# Nanobody contacts on a helical face of a DUF3310 protein

A surface that mixes aromatic and aliphatic side chains with charged ones poses a chemical problem: a binder must displace water from nonpolar groups while accommodating charges right beside them. Here that surface is a largely helical face of a DUF3310 domain-containing protein from an unclassified Lactobacillus, and the binder is a nanobody. All structures, and all judgements of whether a change helps, harms or preserves binding, are computed rather than measured.

Target sequence: MEVYDDVNNPRHYTEYYPLQPIDVIENTQMSYNLGQIFKYLVRAPYKNNELEDLKKAKYYVKLLKSEEIKNFLNFPFSKKYIYEFFEKALDKNALSPFIFFNAFDESFANKDDQSFVKLLKEQIESRIEYLS

Starting nanobody: QVQLQESGGGLVQPGGSLRLSCAASGSISIIDIMGWYRQTPGNQRELVATINIVIIAKYADSLKGRFTISRENAENTVYLQMNSLKPEDTAIYYCKYRIVRGTGDEYYYWGQGTQVTVSS

In silico complex, binder last:
Amino acid sequence: MEVYDDVNNPRHYTEYYPLQPIDVIENTQMSYNLGQIFKYLVRAPYKNNELEDLKKAKYYVKLLKSEEIKNFLNFPFSKKYIYEFFEKALDKNALSPFIFFNAFDESFANKDDQSFVKLLKEQIESRIEYLS
Amino acid sequence: QVQLQESGGGLVQPGGSLRLSCAASGSISIIDIMGWYRQTPGNQRELVATINIVIIAKYADSLKGRFTISRENAENTVYLQMNSLKPEDTAIYYCKYRIVRGTGDEYYYWGQGTQVTVSS
Repeated sequence: MEVYDDVNNPRHYTEYYPLQPIDVIENTQMSYNLGQIFKYLVRAPYKNNELEDLKKAKYYVKLLKSEEIKNFLNFPFSKKYIYEFFEKALDKNALSPFIFFNAFDESFANKDDQSFVKLLKEQIESRIEYLS
Repeated sequence: QVQLQESGGGLVQPGGSLRLSCAASGSISIIDIMGWYRQTPGNQRELVATINIVIIAKYADSLKGRFTISRENAENTVYLQMNSLKPEDTAIYYCKYRIVRGTGDEYYYWGQGTQVTVSS
């Protein structure tokens, strides 16, 4: 029987994600801003108001700088943790989390920080528009 | 192993409609892109439409407004709604999936094709 740890492993993560978002953030050289984007996108369908979390993610996308994105994209273990996180995610129908996956997947091979930001922004805005 | 199977092709009169579907079976991971291509004899397969995992679609310019791609992630299925069909749309239609594993390795799979024939 699994025991929930509401402080370190909140239930909205453990119920849907075998790999915890904090473990991904800590093992992939995500900056604070990237970590917030990842956190808000992956929790958006499950915590409160999806629209509110998308707007918070959008705010942090505006704060991203090239160096922090390149650090994440160039870190060798980012590929492993990101792909494993989304492969093991239990809800493949939730769209907001996969915005992060798509932006990473499209940008990682060429280490393209500009495409990464562009895709995050466009897809978050598209999702916000749909929900509004 | 992943296998794709198209269905919904057939014979239709000009101006008619068809709905194609393609379902994946086997060891499925993340299907990040689903797409439709078509091919006439003697020609290369040409892109019709793609749709990514976050439901953003792209179409060949000549087909905008007549064809609509959609996907059902829970069923690993992609659809192509084809309206206002013309004889020029006669082709074998193929689905194609891009699948990514947790290793980050990417794999491409094609269906076997379904014939669409539009004849007056």

Numbering is sequential along each chain and follows no antibody scheme. Each step modifies the baseline, the best design so far, and is compared with it.

## CDR3 and the edge of CDR1

For V to F at position 100 with R to G at position 101, both in CDR3, the model expects binding to fall sharply. Binder V100 rests against target Y83 and F101, while binder R101 grazes target Y83 and E87. The variant cannot be placed reliably on the target. A ring may crowd the valine's site, but the two effects are not separable.

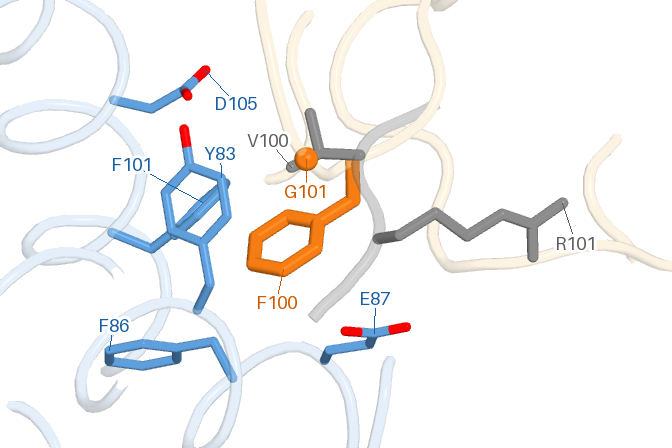
V to F at position 100 and R to G at position 101, with old side chains gray, new ones orange, and target Y83, F86, E87, F101 and D105 blue. Dashes in these pictures mark polar contacts in a single prediction; the text follows the consensus of the predictions, so the two can differ.

As far as predicted binding goes, I to D at position 33 is beneficial, and it enters the baseline. This CDR1 isoleucine only brushes target E106, and the aspartate has no lasting contact. Neighbouring binder D32 now lies against target F101, so the benefit may come indirectly from a shift in the loop.

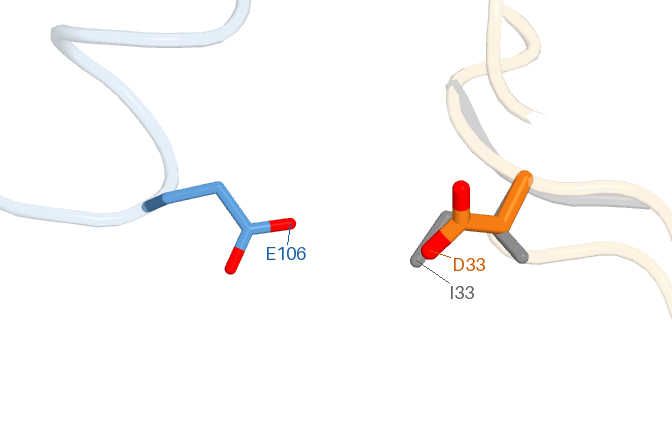
I to D at position 33, with target E106.

The variant with E to A at position 106 and Y to H at position 108 is predicted to bind more strongly than the baseline, and both replacements are kept. Neither CDR3 position touches the target steadily before or after, so contacts do not explain the gain.

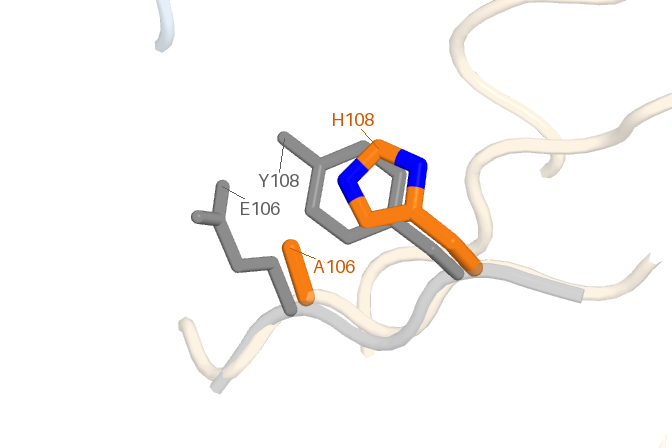
E to A at position 106 and Y to H at position 108, with no target residue near enough to draw.

## CDR2 and its neighbouring loops

For N to D at position 52 with G to L at position 102, the model expects a steep drop in binding. Binder N52, in CDR2, lightly touches target N102 and Q123, and the backbone of binder G102, in CDR3, hydrogen-bonds to target E87. No dependable complex emerges afterwards. Either the added charge or the loss of glycine's flexibility could be responsible.

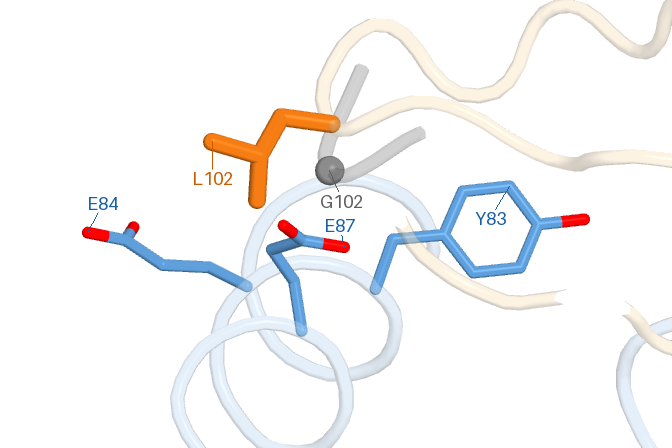
G to L at position 102, with target Y83, E84 and E87.

In terms of modelled binding, I to L at position 55 is neutral, and the baseline keeps isoleucine. Both side chains sit against target L95, suggesting that this CDR2 contact tolerates a change of branching when size and nonpolar character are preserved.

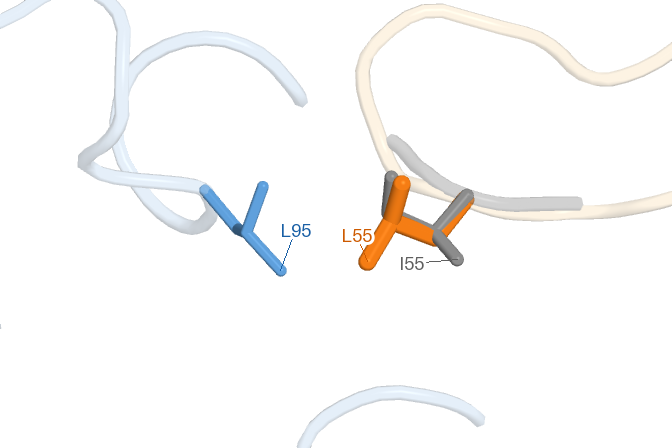
I to L at position 55, with target L95.

The variant with I to T at position 53 is predicted to bind less strongly than the baseline. The CDR2 isoleucine presses against target F98, whereas threonine only skims target L95 and F98. A shorter, more polar side chain probably covers the aromatic ring less well.

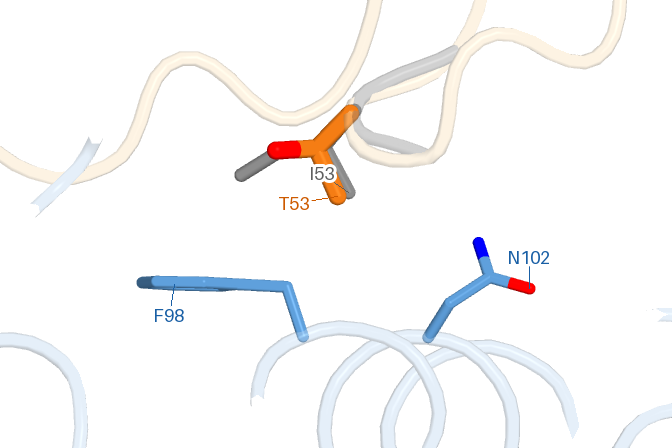
I to T at position 53, with target F98 and N102.

For I to S at position 55 with T to D at position 103, binding is expected to fall. Serine keeps only a faint contact with target L95, while position 103 in CDR3 brushes target K79 either way. Lost nonpolar packing is the likelier cause, although this step does not isolate it.

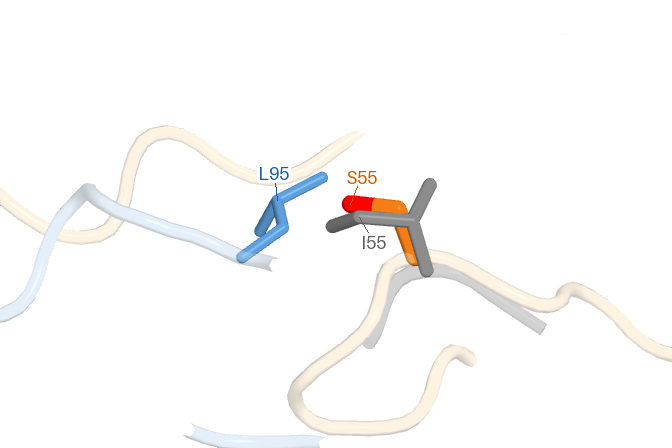
I to S at position 55, with target L95.

## Around target F101 and E87

As far as predicted binding goes, I to L at position 30 with I to Y at position 53 is highly detrimental. Binder I30, in CDR1, nestles among target F86, E87 and F101, and binder I53 meets target F98. The variant has no reliable bound arrangement. Altered branching or added bulk may spoil the fit.

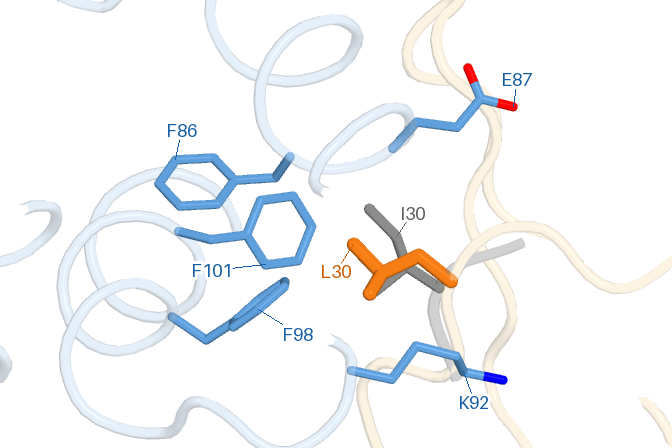
I to L at position 30, with target F86, E87, K92, F98 and F101.

The variant with V to D at position 100 is predicted to bind far less strongly than the baseline. Aspartate still meets target Y83 but loses target F101 and sits near the negative charge of target D105. Binder G102 also loses its hydrogen bond to target E87. Repulsion and lost packing plausibly outweigh new contacts between binder framework residue N73 and target K92.

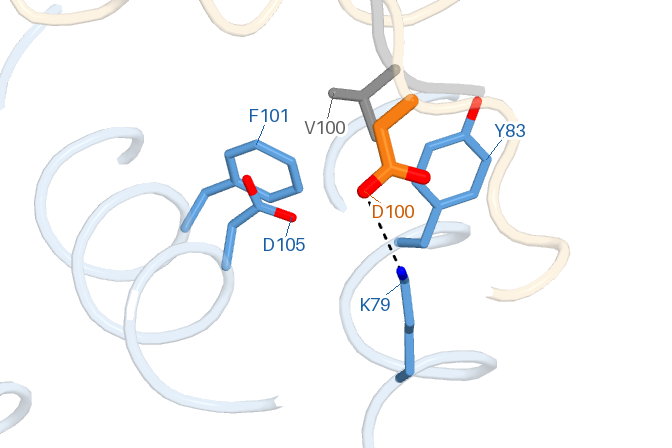
V to D at position 100, with target K79, Y83, F101 and D105.

For I to T at position 30, the model expects binding to weaken. Threonine stays against target F101 and hydrogen-bonds to the backbone of target F86, but gives up packing with target F86 and E87. The polar bond apparently does not repay that loss.

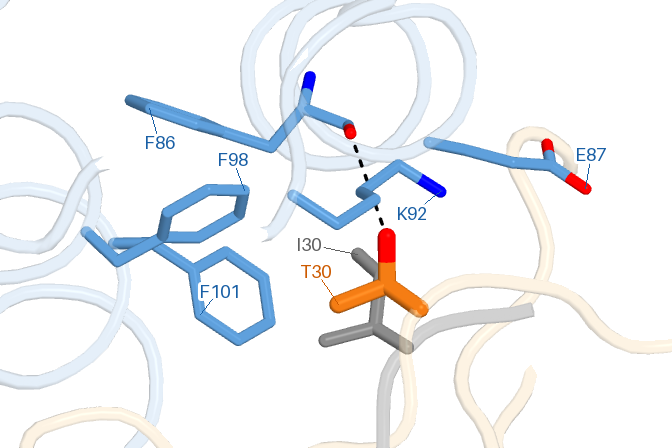
I to T at position 30, with target F86, E87, K92, F98 and F101.

For computed binding, R to N at position 101 is neutral, so arginine stays. Both residues make only glancing contact with target Y83 and E87, which suggests that the positive charge contributes little here.

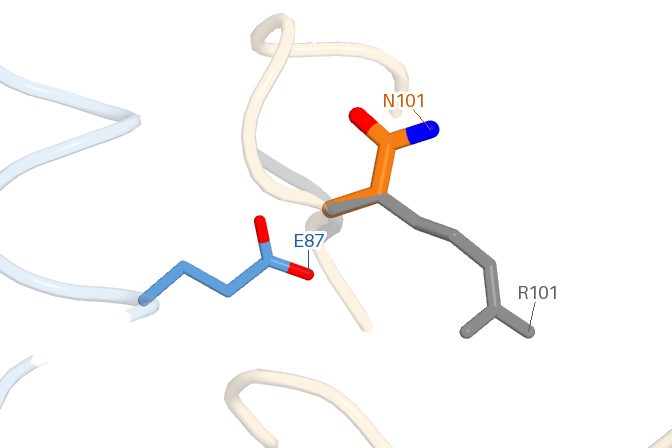
R to N at position 101, with target E87.

## Around target D105 and the CDR2 contacts

The variant with I to P at position 55 and R to S at position 98 is predicted to bind much more weakly than the baseline. Binder I55 leans on target L95, and binder R98, in CDR3, forms a salt bridge with target D105. The variant's placement is uncertain. Serine cannot supply the charge and proline may distort CDR2, so either could matter.

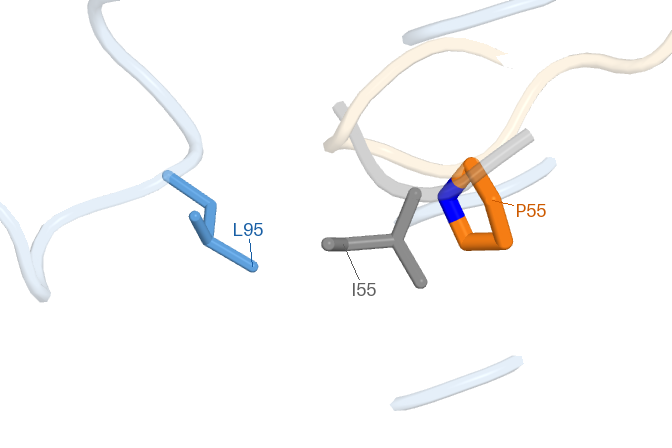
I to P at position 55, with target L95.

For D to S at position 32, the model expects binding to rise, and the replacement joins the baseline. The CDR1 aspartate lies against target F101 but close to the acidic target residues D105 and E106. Serine touches target F101 and D105 only lightly. Relief of repulsion probably outweighs the reduced packing, even though binder D33 now approaches target E106.

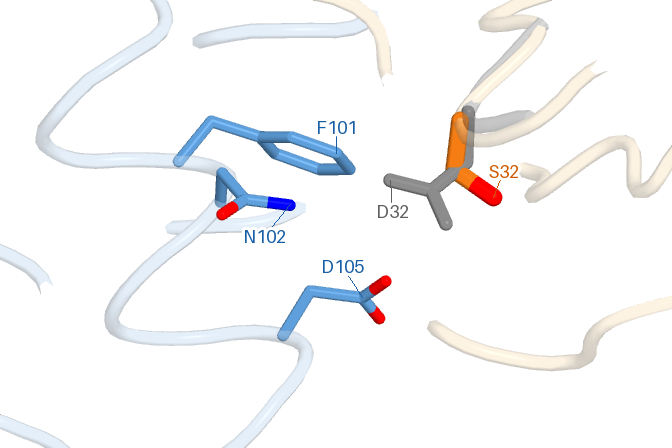
D to S at position 32, with target F101, N102 and D105.

As far as modelled binding goes, N to D at position 52 with R to E at position 98 is strongly detrimental. Binder N52 hydrogen-bonds to target Q123 in this baseline, whereas aspartate merely grazes target N102. Glutamate loses the salt bridge to target D105 and finds no steady partner, and binder I56 loses its packing against target Q123. Two added acids probably suit this region poorly, though their shares are unknown.

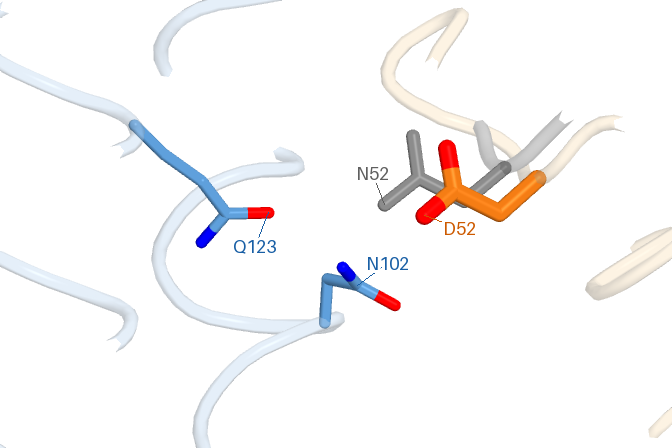
N to D at position 52, with target N102 and Q123.

## The CDR3 tip and target Y83

The variant with V to Y at position 100 and T to G at position 103 is predicted to bind less strongly than the baseline. Tyrosine keeps valine's partners, adds packing with target E87 and D105, and hydrogen-bonds to target Y83 and D105. Binder T103 only brushes target K79 and Y83, whereas the backbones of binder G103 and G104 now bond to target E87. Binder S29 also gains contacts with target E87 and K92. These gains leave the decline unexplained, although burying polar groups can be costly.

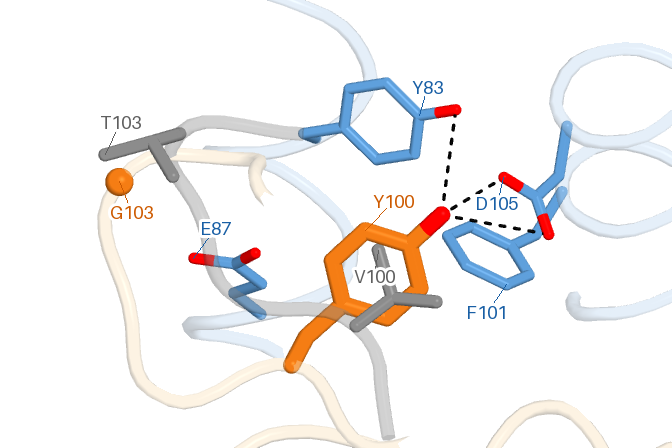
V to Y at position 100 and T to G at position 103, with target Y83, E87, F101 and D105.

For V to I at position 100 with G to D at position 104, binding is expected to fall markedly. Isoleucine retains target Y83 but loses target F101, and binder D33 nears the like-charged target D105. Binder position 104 exchanges faint contacts with target K79 and Y83 for a backbone hydrogen bond to K79, and binder T103 meets target K80. The loop may settle less favorably, through either replacement.

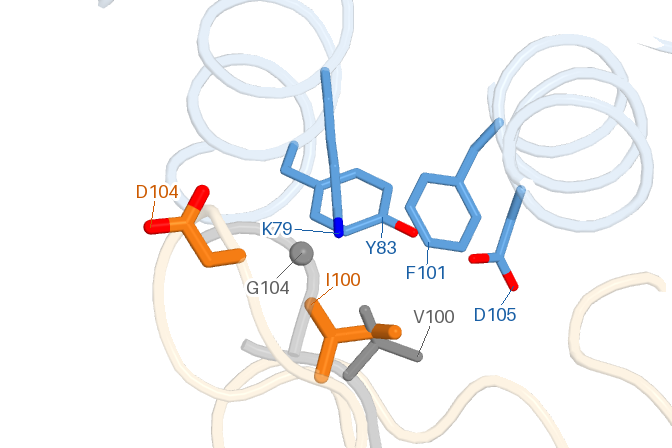
V to I at position 100 and G to D at position 104, with target K79, Y83, F101 and D105.

## The whole interface

The best design carries D to S at position 32, I to D at position 33, E to A at position 106 and Y to H at position 108. It is predicted to bind far better than the starting nanobody, and its interface is modelled with confidence.

Final nanobody: QVQLQESGGGLVQPGGSLRLSCAASGSISIISDMGWYRQTPGNQRELVATINIVIIAKYADSLKGRFTISRENAENTVYLQMNSLKPEDTAIYYCKYRIVRGTGDAYHYWGQGTQVTVSS

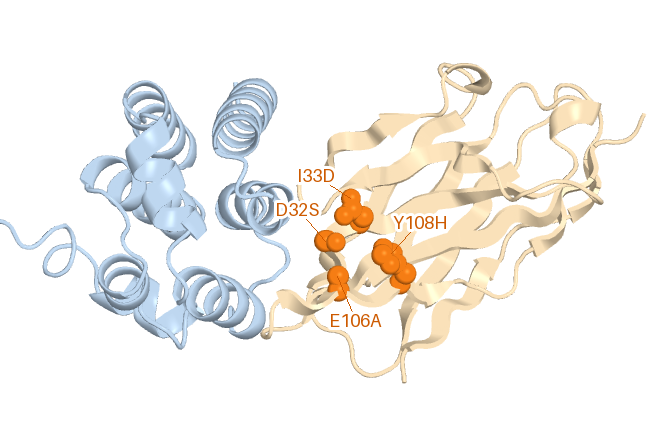
The final complex, with the target pale blue, the binder pale orange and side chains that differ from the start as orange spheres.

The predictions favor aliphatic binder residues on the target's nonpolar side chains: I30 against F86 and F101, I53 against F98, isoleucine or leucine at position 55 against L95, and compact V100 against Y83 and F101. Binder V54 and I56 add packing but are untested. The favored designs also retain polar links from binder R98 to target D105, binder N52 to target Q123, and the binder G102 backbone to target E87, although these positions change only in paired replacements.

The predictions disfavor small polar residues at the packing positions, and no variant with a larger residue at position 53 or 100 improves, though each carries a second replacement. They also disfavor acids facing target D105, preferring neutral serine at position 32 and valine at position 100. That preference is local, since aspartate is favored over isoleucine at peripheral position 33.